User: Which surface of the target does this minibinder cover? The target is a DRBM domain-containing protein from sordariomyceta.

Target: MPSSSSSSSHHHHHHHSHQTTSSSWQQKLEEVCREYEYSAPEYQLVSDRRGGRTAWSSIVVVFNTTIQARYWYDGKNLNNAREDAAEAALNWLQQKYGYGSGY

Starting binder: GPTLLEVLARGTQLLAEARRDPSPATIRSIARQFATLKRQAKSIVADGVAEDEDEADNYREALQFHLNNIRRFRRFYLGQ

In silico complex, binder last:
């Protein structure tokens, strides 16, 4: 078979509908915190031992609330851990305060 | 001596303590304890106990976020 995980060349097609992928979740979260005059997001990387190697994740504190990333990442992907935490925080803010779409 | 993982976990605990009781006395105490953690982490890396340079770099990055966070606490609560 051709290396035709066709999703790999189209793996972002639904997630591009609202805006370009030029801004990161961390950048968006910082902008939201600034807009609502809250303190900037406070990231904290966390580590754990998994099968003889270190796995990494992140929390972020926003609006006085600690939000955890959903997943654990390899040490080469620490930025992904922070991105995950930021996305989770934005989803939480949307649900609690209506940020982003349902104002 | 402590491992880099334990140093990082202690830093997370100190930041949580600061959030629960952000008095000037608590913030000063936590900042001093974090200075000690920073020195411990540097010593562990310098002694070669962290066998993987990429892992040592990851812990340095994680501790830098702790430093930035405690600096914000000091600035807000102590006027520094």
């Amino acid at each position: 078979m051709p290396s035709s995980s066709s999703s790999s060349s189209h793996h972002h097609h639904h997630h591009h509908s609202h805006q370009t992928t030029s801004s990161s979740w961390q950048q968006k979260l910082e902008e939201v915190c600034r807009e609502y005059e809250y303190s900037a997001p406070e990231y904290q990387l966390v580590s754990d031992r998994r099968g003889g190697r270190t796995a990494w994740s992140s929390i972020v504190v926003v609006f006085n609330t600690t939000i955890q990333a959903r997943y654990w990442y390899d040490g080469k992907n620490l930025n992904n851990a922070r991105e995950d935490a930021a996305e989770a925080a934005l989803n939480w803010l949307q649900q609690k305060y209506g940020y982003g779409s349902g104002y | 001596g402590p491992t880099l993982l334990e140093v990082l976990a202690r830093g997370t605990q100190l930041l949580a303590e600061a959030r629960r009781d952000p008095s000037p006395a608590t913030i000063r105490s936590i900042a001093r304890q974090f200075a000690t953690l920073k020195r411990q982490a540097k010593s562990i890396v310098a002694d070669g106990v962290a066998e993987d340079e990429d892992e040592a770099d990851n812990y340095r990055e994680a501790l830098q976020f702790h430093l930035n966070n405690i600096r914000r606490f000091r600035r807000f609560y102590l006027g520094q």

Expert: It covers a stretch of the target's strands, including E42 through S47 and W56, along with L78 and R82 on a neighboring helix. Binder helix 3 supplies most of the contacts, supported by helix 1. All structures and binding effects here are computed, and none has been checked by experiment. Each trial is compared with the baseline, the best design so far.

User: What happens with L8I, D54W and N58I together?

Expert: They come out far behind in the prediction. In the baseline, binder L8 rests against target V46 and W56, binder N58 hydrogen-bonds to the backbone of target G75, and binder D54 has no stable partner. The variant cannot be placed reliably, and no single mutation can be blamed.

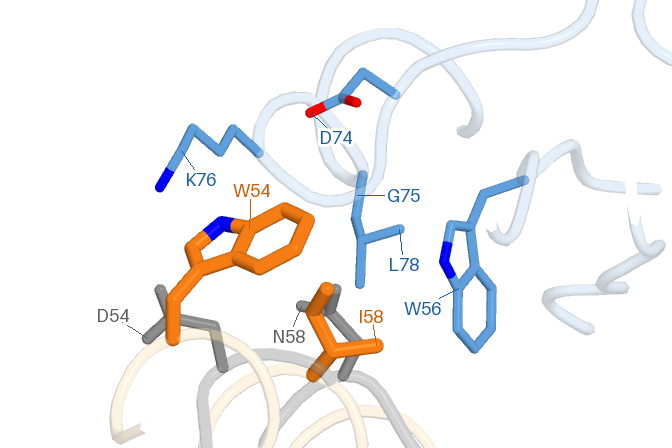
N58I and D54W are overlaid on the baseline pose near target W56, G75 and L78, with old side chains gray, new ones orange and target residues blue. Throughout, dashed lines are the polar contacts of just the one model drawn; the description keeps to bonds found in a majority of the models.

User: And R72W?

Expert: It ranks much lower. Binder R72 hydrogen-bonds to the backbone of target P41. A rigid indole may be unable to copy arginine's reach, though the model gives no dependable pose to check.

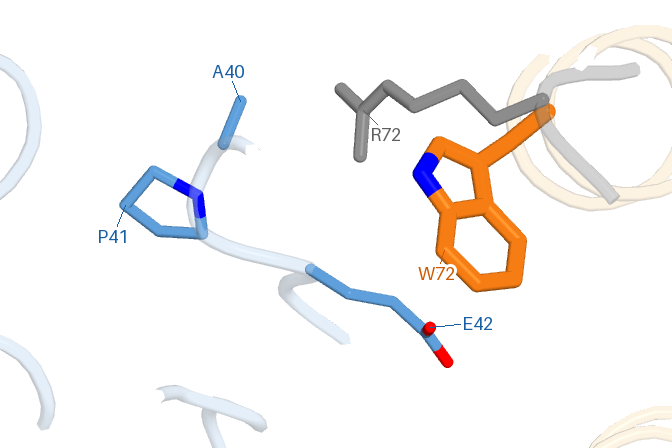
R72W is overlaid on the baseline pose near target A40, P41 and E42.

User: How does N58F fare?

Expert: The calculation strongly disfavors it. Binder N58 nestles against target W56, G75 and L78 while making its backbone hydrogen bond. Phenylalanine is bulkier and cannot form that bond, which may explain why the binder's position becomes uncertain.

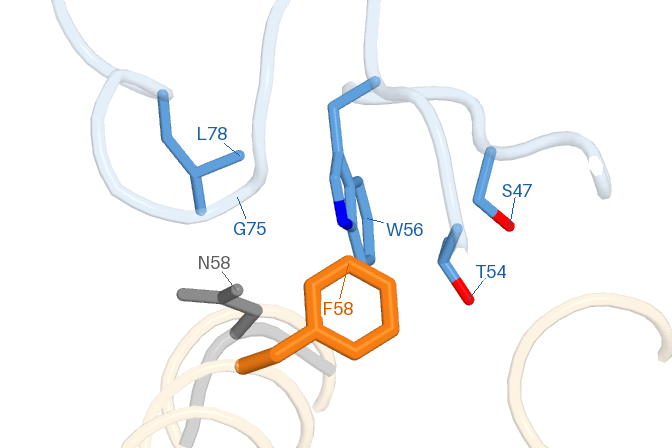
N58F is overlaid on the baseline pose beside target W56, G75 and L78.

User: What about N58M?

Expert: This also ranks far lower, with no settled pose. Methionine is flexible but has no amide, suggesting that hydrophobic contact cannot replace the bond to target G75.

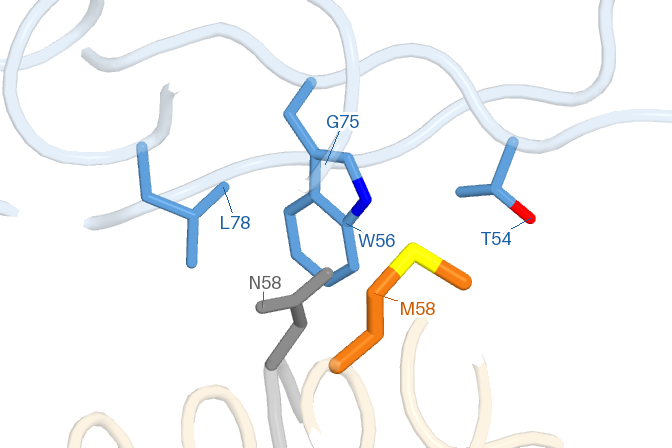
N58M is superimposed on the baseline pose near target W56, G75 and L78.

User: What do R19Y, Y59H and F73Q do?

Expert: The modelled interaction gets much weaker. Binder R19 forms a salt bridge with target E42, which tyrosine cannot keep. Binder Y59 hydrogen-bonds to target S47 and leans on target W56, while binder F73 only grazes target E42. Their replacements have no trustworthy placement, and the effects cannot be separated.

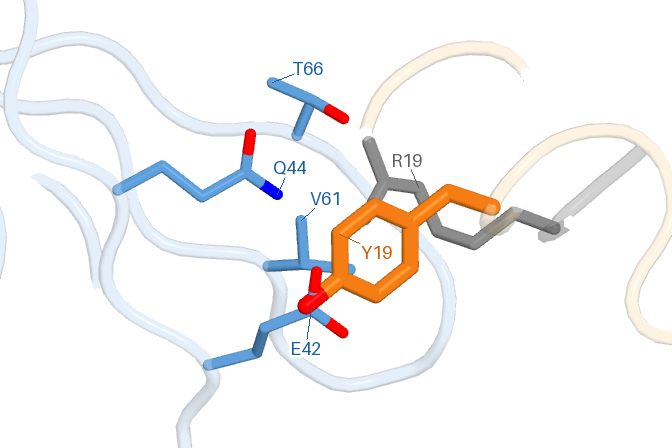
R19Y is overlaid on the baseline pose near target E42, Q44 and V61.

User: And E61M, F65I and R72E?

Expert: The set is computed to be highly unfavorable. It removes the charge that pairs binder E61 with target R82, the ring lying against target Y43 and L45, and the arginine reaching target P41. Any of these could matter, and the new contacts are unresolved.

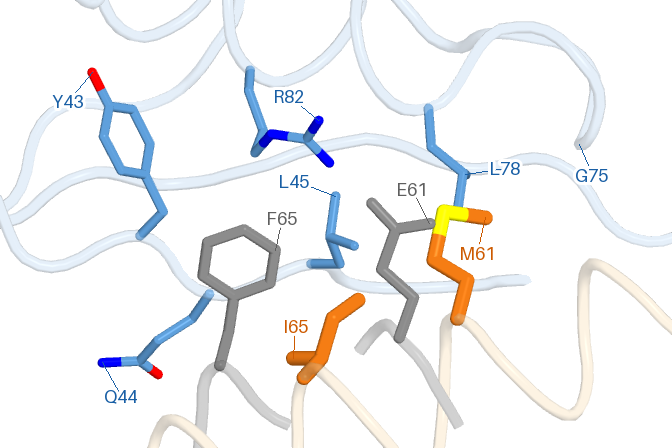
F65I and E61M are overlaid on the baseline pose near target Y43, L45 and R82.

User: How about R19F, E55N and N58M?

Expert: They fall far behind in the prediction, without a reliable pose. N58M is already costly alone. The others remove the charge facing target E42 and alter the side chain bonded to target T54, at unknown further cost.

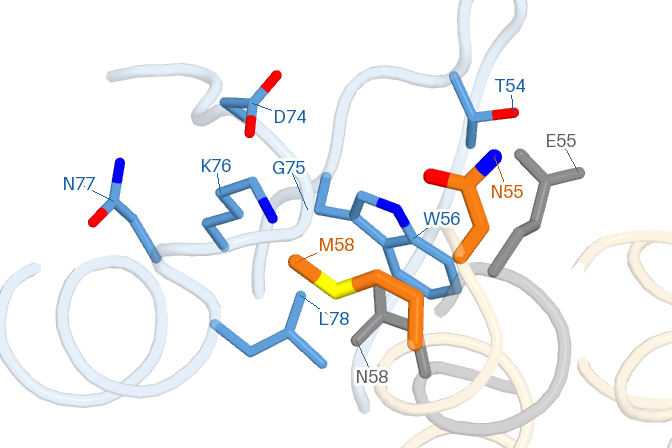
N58M and E55N are overlaid on the baseline pose near target T54, W56 and G75.

User: What comes of T12W, F65Y and F73Y?

Expert: The calculation heavily disfavors them. Binder T12 and F73 only brush the target, whereas binder F65 sits against target Y43, L45 and R82. Every replacement is larger, so crowding is plausible, but the docking is too uncertain to show it.

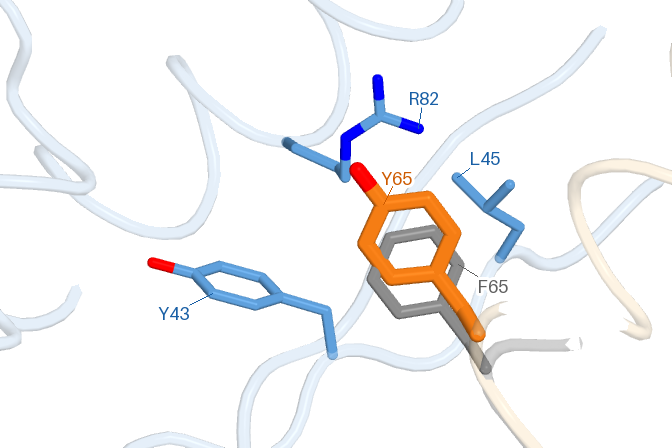
F65Y is shown with target Y43, L45 and R82.

User: And A62V?

Expert: It ranks far lower. The methyl group of binder A62 lies against target L45. Branched valine may hold helix 3 away from the strand, although no clear pose confirms this.

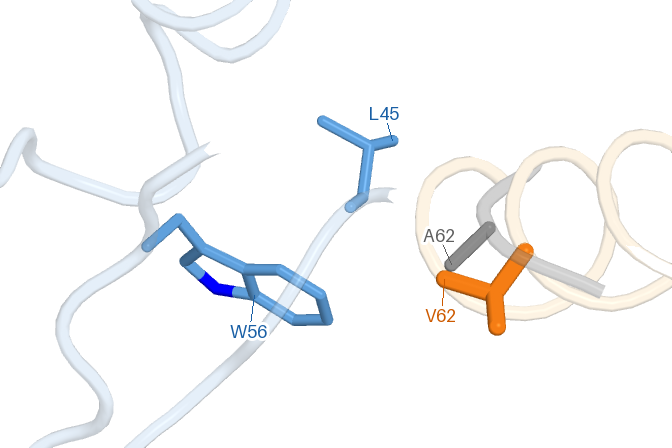
A62V is overlaid on the baseline pose beside target L45 and W56.

User: What does T12Q do?

Expert: The modelled interaction weakens sharply. Binder T12 only skims target Q44, and the longer glutamine leaves the binder without a definite placement. The contacts do not explain so large a loss.

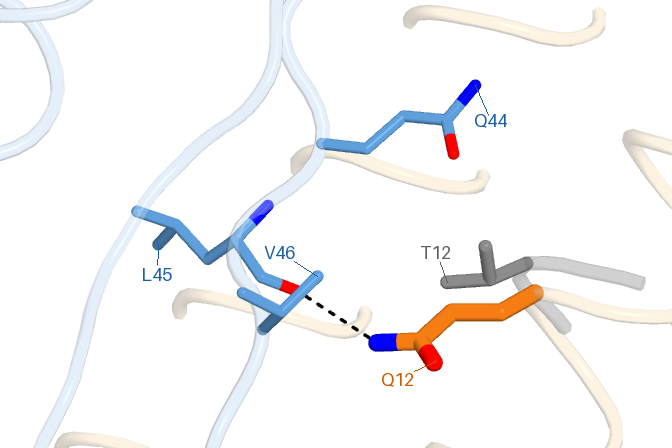
T12Q is shown with target Q44, L45 and V46.

User: How about F65E?

Expert: It comes out ahead in the prediction and joins the baseline. Like phenylalanine, binder E65 lies against target Y43 and L45, but it adds a salt bridge with target R82 and a hydrogen bond to the backbone of target L45. Glutamate probably suits this mixed site because its carbon stem preserves packing while its carboxylate meets the polar groups.

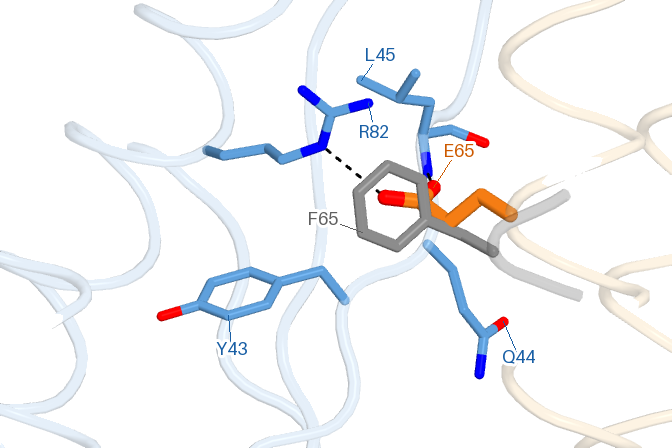
F65E is shown with target Y43, Q44, L45 and R82.

User: And D54P?

Expert: It is computed to be very unfavorable. Neither residue holds a lasting target contact, yet binder L8 and L15 lose their packing, while binder E55 and Y59 gain contacts around target T54 and W56. Proline may distort helix 3 and change how both helices meet the target.

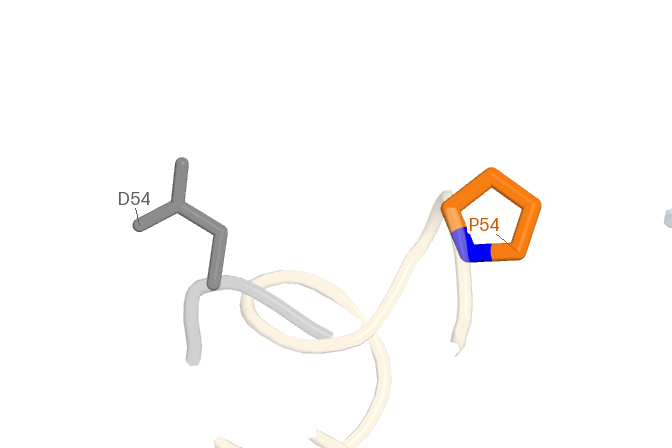
D54P is shown with the old binder laid onto the new pose and no target residue close enough to draw.

User: What happens with T12A?

Expert: It ranks far below the baseline. There, binder T12 lightly touches target Q44, L45 and V46. Alanine grazes only target Q44, and binder L8 loses target W56. Since glutamine also fares poorly, threonine's compact, branched shape may help seat helix 1.

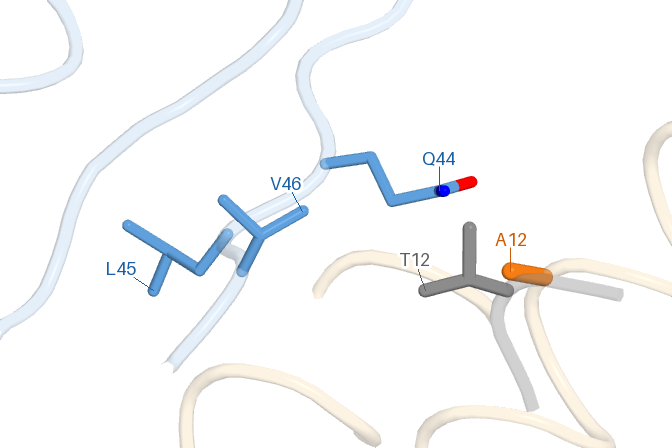
T12A is shown beside target Q44, L45 and V46.

User: How does F76R fare?

Expert: The calculation favors it, and it is carried forward with F65E. Binder F76 has no consistent partner, whereas arginine hydrogen-bonds to S39 in a target loop. A long polar side chain seems useful at this edge, even though binder N69 stops packing against target E42.

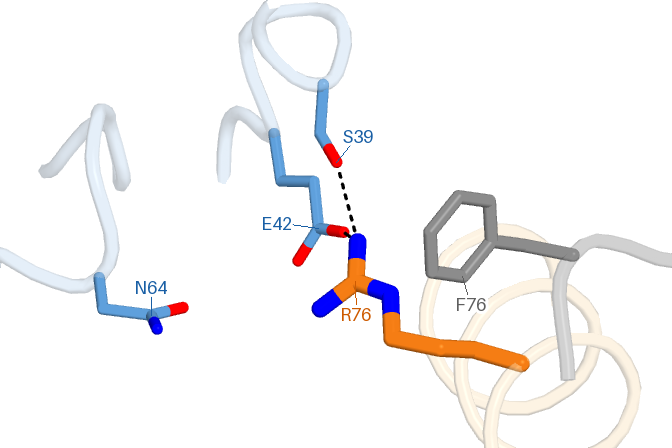
F76R is shown with target S39, E42 and N64.

User: What about N58T?

Expert: The modelled interaction becomes much weaker. Threonine keeps contact with target W56 and L78 but loses target G75 and its backbone bond. Elsewhere, binder L5 and L8 lose contacts, and binder Y59 switches its hydrogen bond from target S47 to T54. Together with the phenylalanine and methionine results, this suggests that asparagine's particular reach and amide matter.

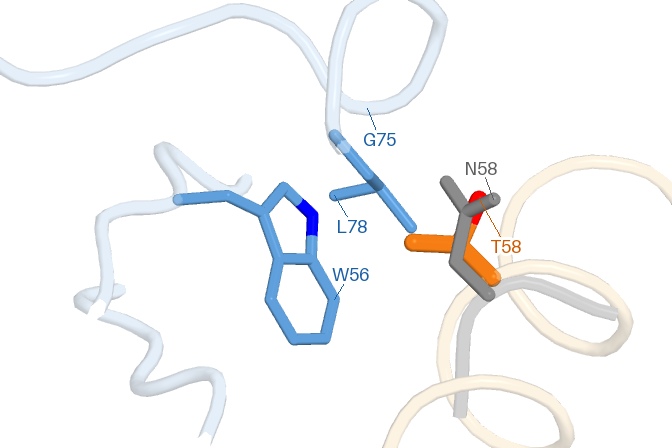
N58T is shown with target W56, G75 and L78.

User: And L8Q, T12A and Y59L?

Expert: They land far behind in the prediction. Binder Q8 only skims the strand, giving up leucine's packing against target V46 and W56. Binder L59 still meets target W56 but has no hydroxyl for target S47. New contacts from binder A12 to target I59 and binder E51 to target R49 apparently do not compensate. T12A is costly alone in an earlier baseline, so the others' shares are unclear.

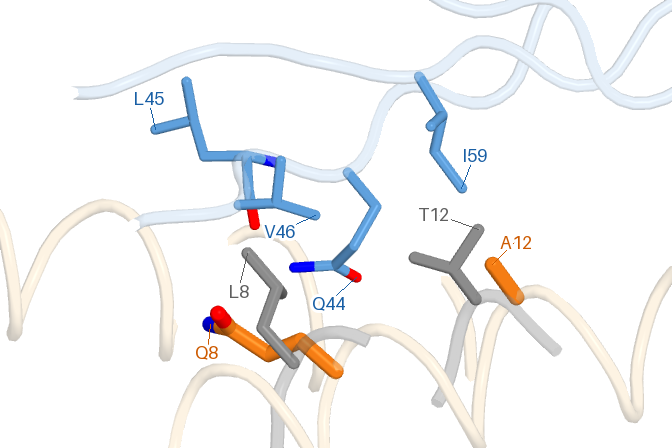
L8Q and T12A are shown near target Q44, V46 and I59, with the old binder laid onto the new pose.

User: What do L5A, E55D and H66F do?

Expert: They rank higher, and all three enter the baseline. Binder A5 gives up leucine's packing against target D48 and R49, while the shorter binder D55 keeps the hydrogen bond to target T54. Binder F66 lies against target Q44, as histidine does, and adds a hydrogen bond through its own backbone.

The pose also shifts: binder L8 moves from target V46 and W56 to Q44, binder T12 settles onto target I59 and V61, and binder Y59 loses its bond to target S47. This reseating may underlie the gain, but no single mutation can take credit.

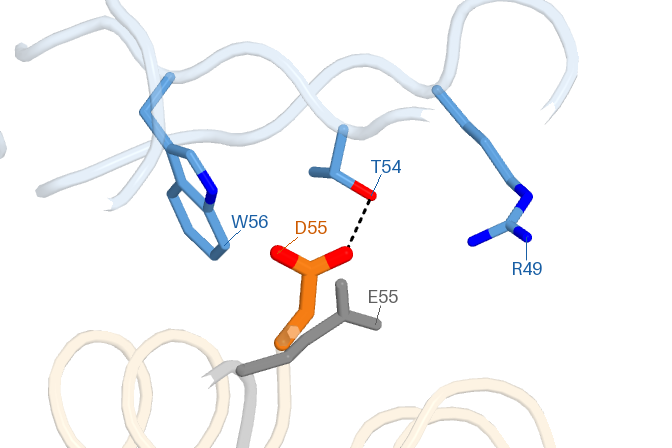
E55D is shown with target R49, T54 and W56.

User: And D52N?

Expert: It ranks about level, so the baseline stands. Either residue in this binder loop only brushes target R49 and T54, suggesting that the charge matters little. Binder Y59 loses a hydrogen bond to target T54 without an evident penalty.

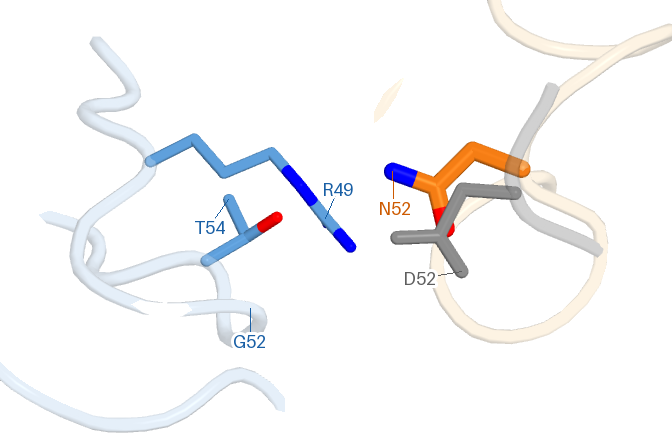
D52N is shown with target R49, G52 and T54.

User: Which design ranks highest overall?

Expert: The one carrying L5A, E55D, F65E, H66F and F76R. It ranks far above the start, with a confidently predicted interface.

Final binder: GPTLAEVLARGTQLLAEARRDPSPATIRSIARQFATLKRQAKSIVADGVAEDEDDADNYREALQEFLNNIRRFRRRYLGQ

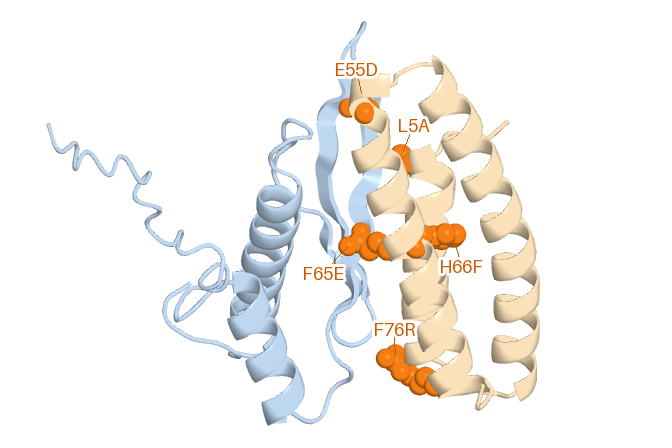
The whole final complex shows the target in pale blue and the binder in pale orange, with side chains that differ from the start as orange spheres.

User: What does this target want from a binder?

Expert: The predictions favor a helix 3 that combines close packing with hydrogen bonds to the target's backbone: binder N58 to target G75, binder E65 to target L45, and binder N69 to target Y43. Charges are complementary, with binder E61 and E65 facing target R82, and binder R19 and R72 facing target E42. Arginine is also favored at binder position 76, although its bond to target S39 is not among the final contacts.

In the top-ranked model, aromatic Y59 and small A62 of the binder cover target W56, binder L8 and F66 meet target Q44, and binder T12 and L15 cover target V61. Binder A5, D55 and F66 are supported only as a set.

The calculations argue against hydrophobic residues or threonine at binder position 58, valine at 62, alanine or glutamine at 12, tryptophan at 72 and proline at 54. Where the target offers a backbone group or a charge, they generally favor a polar side chain of matching reach over hydrophobic bulk.